# Designing a nanobody against a GreA/GreB domain protein

The target is a transcription elongation factor GreA/GreB C-terminal domain-containing protein from Clostridia.

Target sequence: MSRAAVSKRIYEMLIKHLTSIKEEKLNVIEKYYPVWTNERSDFQELMDSYIKSIENTIYNEIEVDDNASDACPFVIIGSQVMLKDSYTNKSEEVKIVSPFTEEMSFNVDSASYLSPMGRAFLLKKIEDDIKVETPMGIFQYIIESIEIPPDMF

Starting nanobody, numbered sequentially: EVQLVESGGGLVQAGGSLRLSCAASGFTLSNYNAYWYRQAPGKEREWVAAINEFGITSYADSVKGRFTISRDNSKNTVYLQMNSLKPEDTAVYYCNVKDVLYLNSKGQYWGQGTQVTVSS

Here is the predicted structure of the unmutated complex.
């Protein structure tokens, strides 16, 4: 597979993010899932899959290039994402958030990484066409932009 | 039929307490994040407090330490305990819930509001 170029700043942010997410996984299990349940198993599978994907990206799928942009090429937990709703053609901004650690934002729409919508956007790239089947129907979005908040660097 | 109904508002003297309730019917609150907003006459609606599906809470600076949001999923109800009330807390208080399965612009409901009046 060809490797994507990212700046050193983005590479270092991804390393920091990986550490932070591994800590969150352990803390959440200890605090919210102290005994085995289906919900604990679902959380562990989600986080383990996400962590493995970030690890694979860092070590096998990207290369550091001083000339590459400071844009993260895919959605991570904490990303602010501009989405185009394919049915209405309206754009909306959504932050992918932890439901356990981040105070809920009242000024920006958010999606928990546990929600079907939040899960669907994780690791997606700009211009990806994302379909999410829900009991209320199919929602379809195109990712227009991905922004990493300054506090994640 | 889906409804959110606020109750518990009224007239109270400064320093007093009120407990607001927001009862849902036609759907189950356990899959929703819940919010309280308020709107004073001639002012824009402002956020007051939030509680997510896991019970994690957040508060506007103006109410921290005085207001407590809580939920009782067995009664399908969200509460706002308001202590140490001030005249500037006078407003219509609105309950809002947002389905955790969807983006906020989809799958949300609003109540009609309950009046809180704090006399000096």
């Amino acid at each position: 597979m060809s490797r994507a170029a990212v700046s050193k700043r983005i590479y270092e942010m991804l390393i920091k993010h990986l550490t932070s997410i591994k800590e969150e996984k352990l803390n959440v299990i200890e605090k919210y899932y102290p005994v085995w349940t289906n919900e604990r198993s679902d959380f562990q599978e989600l986080m383990d899959s996400y962590i493995k994907s970030i690890e694979n990206t860092i070590y096998n799928e990207i290369e550091v290039d001083d000339n590459a942009s400071d844009a993260c090429p895919f959605v991570i937990i904490g990303s602010q994402v501009m989405l185009k709703d394919s049915y209405t053609n309206k754009s909306e901004e959504v932050k992918i958030v932890s439901p356990f650690t981040e105070e809920m934002s009242f000024n920006v729409d958010s999606a928990s990484y546990l929600s079907p919508m939040g899960r669907a956007f994780l690791l997606k790239k700009i211009e990806d066409d994302i379909k999410v089947e829900t009991p209320m129907g199919i929602f379809q979005y195109i990712i227009e932009s991905i922004e990493i908040p300054p506090d994640m660097f | 039929e889906v409804q959110l109904v606020e109750s518990g508002g009224g007239l109270v003297q400064a320093g007093g307490s009120l407990r607001l309730s927001c009862a849902a019917s036609g759907f189950t609150l356990s899959n929703y994040n819940a919010y309280w907003y308020r709107q004073a006459p001639g002012k824009e609606r402002e956020w007051v407090a939030a509680i997510n599906e896991f019970g994690i809470t957040s508060y506007a600076d103006s109410v921290k330490g005085r207001f407590t949001i809580s939920r009782d999923n067995s009664k399908n109800t969200v509460y706002l305990q308001m202590n140490s009330l001030k005249p500037e807390d006078t407003a219509v208080y609105y309950c809002n819930v947002k389905d955790v399965l969807y983006l906020n612009s989809k799958g949300q409901y609003w109540g009609q509001g309950t009046q809180v009046t704090v006399s000096s």

All structures and binding outcomes here are predicted from models of the complex, not measured.

## CDR1 and CDR2

Problem: The starting nanobody is the first parent. What follows from Y35T in CDR1 with N52D and I56L in CDR2?

Solution: The predicted effect is negative, so the parent stays. Its Asn52 hydrogen-bonds to the backbone of target Pro99 and rests against Met104, its Ile56 contacts target Phe100, and its Tyr35 grazes target Met104. A charged aspartate may suit this nonpolar patch poorly, but the variant cannot be placed reliably, and no mutation can be singled out.

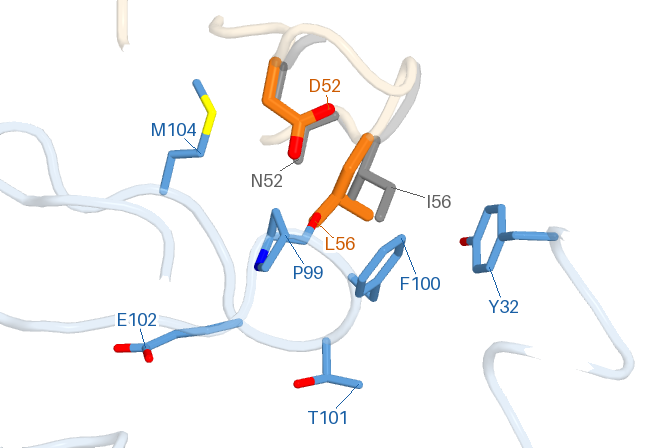
I56L and N52D, overlaid on the parent's pose, with old side chains gray, new ones orange, and target residues including Pro99, Phe100 and Met104 blue. These views use one predicted model apiece and draw its polar contacts as dashes; the description keeps to bonds found in a majority of the models.

Problem: What does Y35H do alone?

Solution: Its predicted effect is neutral, and it is not kept. Histidine trades tyrosine's marginal contact with target Met104 for packing against target Phe106, apparently an even exchange.

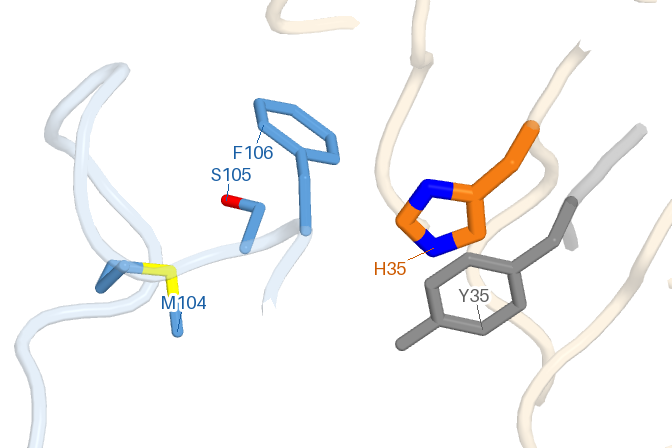
Y35H beside target Met104, Ser105 and Phe106.

Problem: How does Y35V fare with the CDR2 mutations F54Y and I56Y?

Solution: This variant has a negative predicted effect and is dropped. The parent's Phe54 lies against target Pro99, Phe100 and Leu114, with binder Ile56 also on Phe100. Tyrosines could crowd this hydrophobic surface, though without a dependable pose that remains a guess.

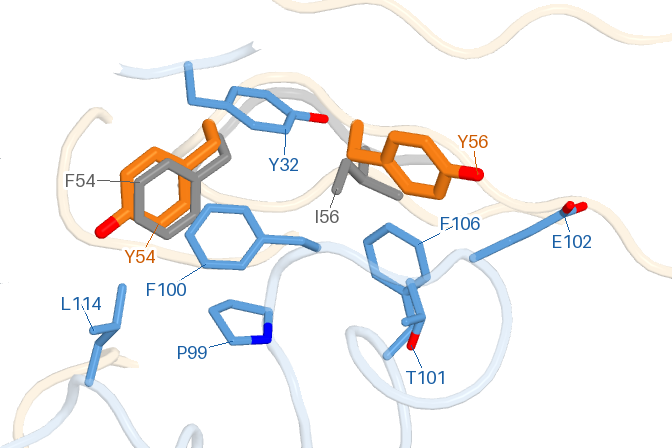
I56Y and F54Y near target Pro99, Phe100 and Leu114.

## CDR3 and the edge of CDR2

Problem: V100T gives a CDR3 side chain a hydroxyl at nearly the same size. What results?

Solution: The predicted effect is positive, making this variant the parent. Valine and threonine both merely brush target Ser115, and binder Lys106 loses contact with target Phe139. The contacts do not explain the gain.

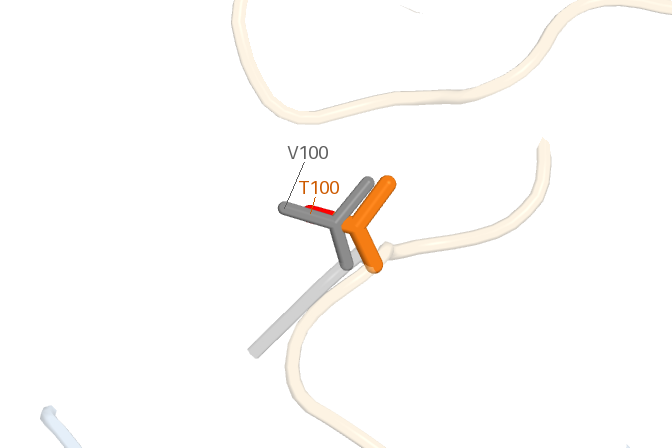
V100T, with no target residue close enough to be drawn.

Problem: What happens when F54K and S58V in CDR2 join L101Y in CDR3?

Solution: Together they have a negative predicted effect, and the parent stands. Lysine replaces a ring suited to hydrophobic packing, while valine lacks the hydroxyl with which binder Ser58 can bond to the backbone of target Glu102. The parent's Leu101 only skims target Pro116, Met117 and Pro135. No convincing pose emerges to separate these changes.

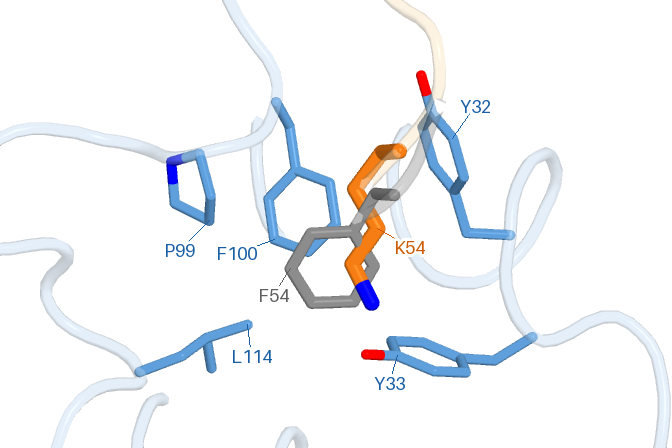
F54K among target Tyr32, Pro99, Phe100 and Leu114.

Problem: Consider S58G in CDR2 with T100P and N104F in CDR3. How does this variant compare?

Solution: It becomes the parent, with a positive predicted effect. Binder Phe104 keeps asparagine's backbone hydrogen bond to target Asp109 and adds packing against target Leu83, Glu92, Val94, Asp109 and Tyr141. Binder Gly58 gives up the bond to target Glu102, and binder Pro100 still only grazes target Ser115. Burying the ring plausibly helps, and proline may stiffen the loop, but the three mutations are tested together.

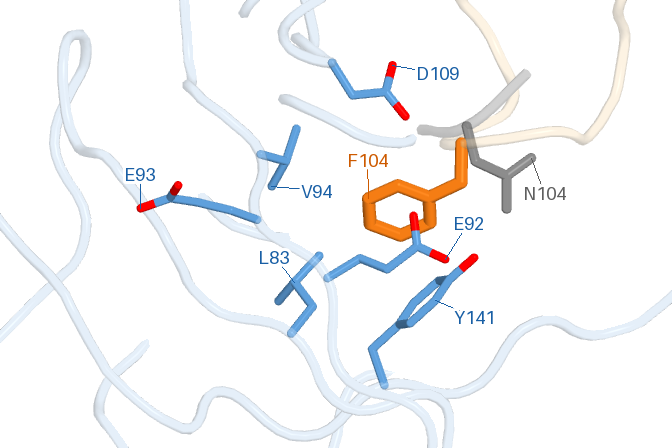
N104F with target Leu83, Glu92, Val94, Asp109 and Tyr141.

Problem: L101D puts a charge in CDR3. What is its effect?

Solution: The predicted effect is positive, and Asp101 is carried forward. It keeps leucine's contact with target Pro116 but loses Thr134 and Pro135, while binder Leu103 gains target Ala111. No salt bridge appears; perhaps the smaller, polar residue lets the loop settle differently.

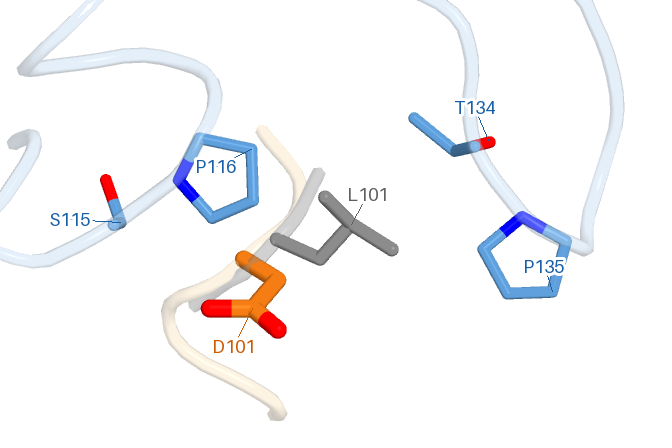
L101D near target Ser115, Pro116, Thr134 and Pro135.

## The aromatic residues of CDR2 and CDR3

Problem: What comes of F54Y and I56V in CDR2 with F104I in CDR3?

Solution: A negative predicted effect leaves the parent in place. Binder Tyr54 and Val56 keep their predecessors' partners, but Ile104 leaves the site around target Leu83 and Tyr141 for Thr134 and Met136. Binder Tyr102 loses those two residues and target Phe139. This rearrangement may outweigh a new salt bridge from binder Lys64 to target Glu103 and a hydrogen bond from binder Asp101 to target Ser115.

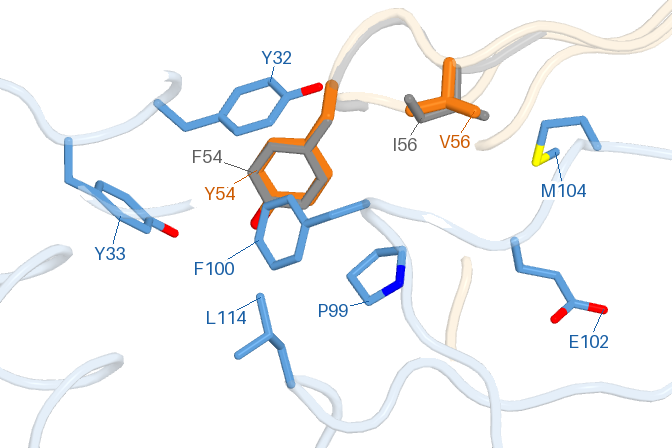
F54Y and I56V beside target Tyr32, Pro99, Phe100 and Leu114.

Problem: What if F104N alone restores the original asparagine?

Solution: The predicted effect is negative, so Phe104 stays. Asparagine makes only glancing contact with target Val108 and Asp109, losing the ring's packing and the backbone hydrogen bond, and binder Leu103 leaves target Ala111. This reversal isolates a contribution from phenylalanine in this parent.

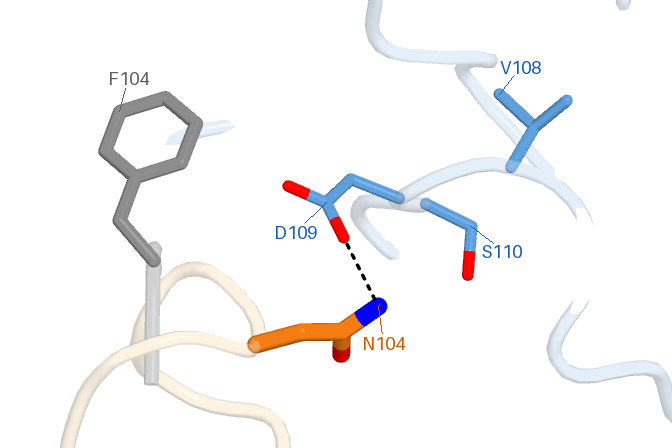
F104N near target Val108, Asp109 and Ser110, with the parent overlaid on the variant's pose.

Problem: How do I51Y and N52T in CDR2 combine with Y102R in CDR3?

Solution: Their predicted effect is strongly negative, and none is kept. Binder Thr52 loses the hydrogen bond to target Pro99, and binder Tyr51 finds no stable partner. Where binder Tyr102 covers target Thr134, Met136 and Phe139, arginine retains only Met136. The nanobody shifts, and new hydrogen bonds from its Tyr35 and Tyr37 to target Met104 and Asn107 apparently cannot compensate.

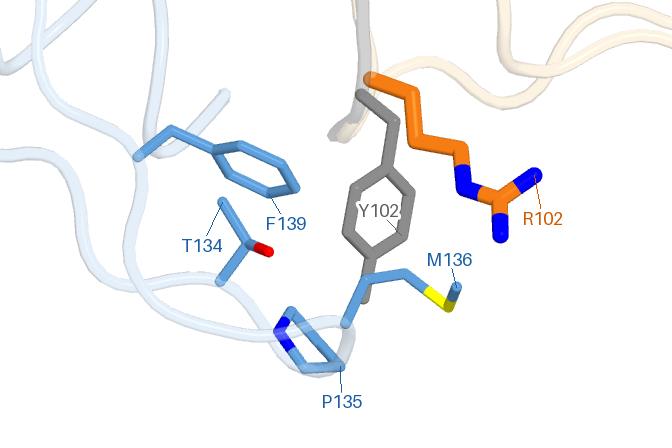
Y102R with target Thr134, Pro135, Met136 and Phe139.

Problem: F104H substitutes a smaller, polar ring in CDR3. How does it perform?

Solution: Histidine's predicted effect is negative, and the parent is retained. It contacts and hydrogen-bonds to target Glu92 but gives up Leu83, Asp109 and Tyr141, while binder Leu103 loses target Ala111 and Phe121. The polar bond seems a poor trade for broad packing.

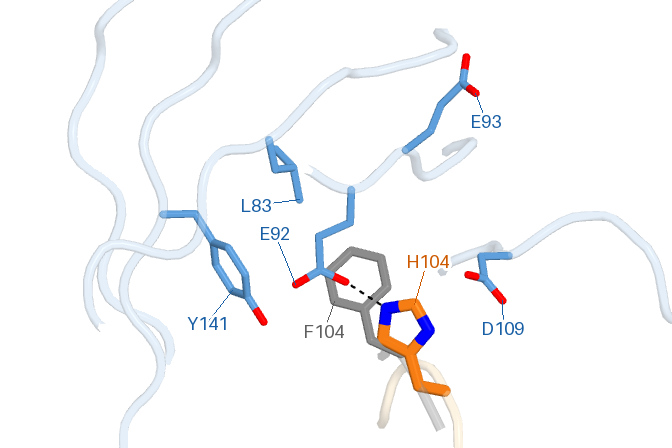
F104H among target Leu83, Glu92, Asp109 and Tyr141.

Problem: What do F54N in CDR2 and N96I and F104I in CDR3 do together?

Solution: The predicted effect is large and negative, and the variant is discarded. Both rings disappear, as does the amide of binder Asn96, a residue that hydrogen-bonds to target Asn107. Any of these losses could matter, and the modeled pose is too uncertain to say which.

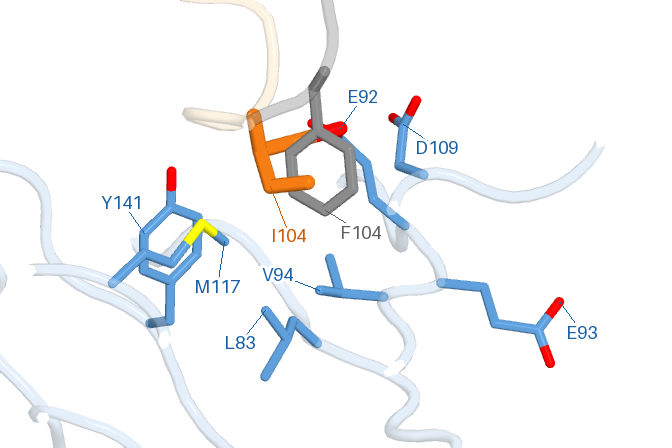
F104I near target Leu83, Val94, Asp109 and Tyr141.

Problem: F54L exchanges one hydrophobic CDR2 residue for another. What follows?

Solution: A strongly negative predicted effect follows, so Phe54 remains. Its ring spans target Tyr32, Pro99, Phe100 and Leu114, whereas the leucine variant has no reliable pose. Hydrophobicity alone seems insufficient: a broad, flat ring probably fits better against proline and aromatic neighbors.

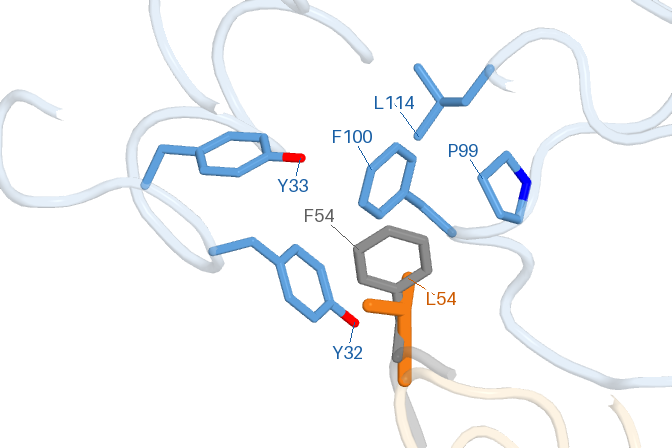
F54L among target Tyr32, Pro99, Phe100 and Leu114.

## The loop backbones

Problem: G55R and I56V in CDR2 accompany G107T in CDR3. How does this variant fare?

Solution: The predicted effect is positive, and all three pass into the parent. Binder Val56 keeps target Phe100, while Arg55 and Thr107 make no lasting contact. Elsewhere, binder Asp101 trades target Pro116 for hydrogen bonds to Ser115 and the Met117 backbone, and binder Tyr102 leaves target Thr134 and Met136. Replacing flexible glycines may reshape the loops, but no single mutation can take the credit.

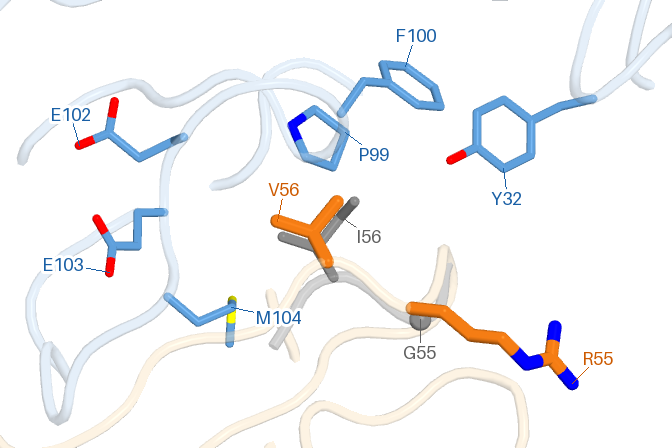
I56V and G55R with target Tyr32, Pro99, Phe100 and Met104.

Problem: What does F104P do in this parent's CDR3?

Solution: Its predicted effect is strongly negative, and it is rejected. Binder Phe104 now rests on target Thr134, whereas proline contacts target Asp109. Binder Asp101 loses its bonds to target Ser115 and Met117, although binder Tyr102 and Lys106 gain packing. Proline restricts the backbone and may distort the loop.

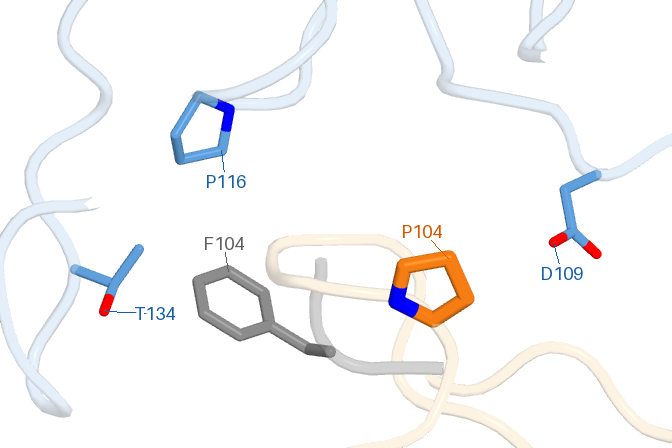
F104P near target Asp109, Pro116 and Thr134.

## The whole interface

The best design carries G55R, I56V, S58G, V100P, L101D, N104F and G107T. Its predicted binding is far better than the starting nanobody's, with moderate confidence in the modeled interface.

Final sequence: EVQLVESGGGLVQAGGSLRLSCAASGFTLSNYNAYWYRQAPGKEREWVAAINEFRVTGYADSVKGRFTISRDNSKNTVYLQMNSLKPEDTAVYYCNVKDPDYLFSKTQYWGQGTQVTVSS

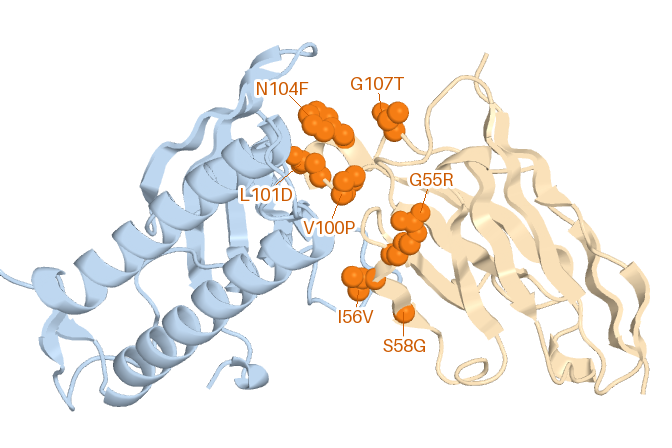
The final complex, with the target pale blue, the binder pale orange and side chains that differ from the start as orange spheres.

In CDR2, the predictions favor phenylalanine at position 54 against target Tyr32, Pro99, Phe100 and Leu114. The best design also retains Asn52 for the backbone of target Pro99 and a branched aliphatic residue at 56 for target Phe100, though neither is tested alone. Its framework Trp47 covers target Ser105 and Phe106.

In CDR3, they favor aspartate at 101, bonding to target Ser115 and Met117, and phenylalanine at 104, although that ring's partners vary between models. Between them, binder Tyr102 ends up bonded to target Glu92 and Ser110, and binder Leu103 supplies hydrophobic packing against target Met117, Val132, Phe139 and Tyr141.

The predictions disfavor leucine at binder position 54 and asparagine, histidine or proline at 104. Other replacements of Phe54, changes to Asn52 or Tyr102, and isoleucine at 104 also warrant caution, though that evidence comes only from combined mutations.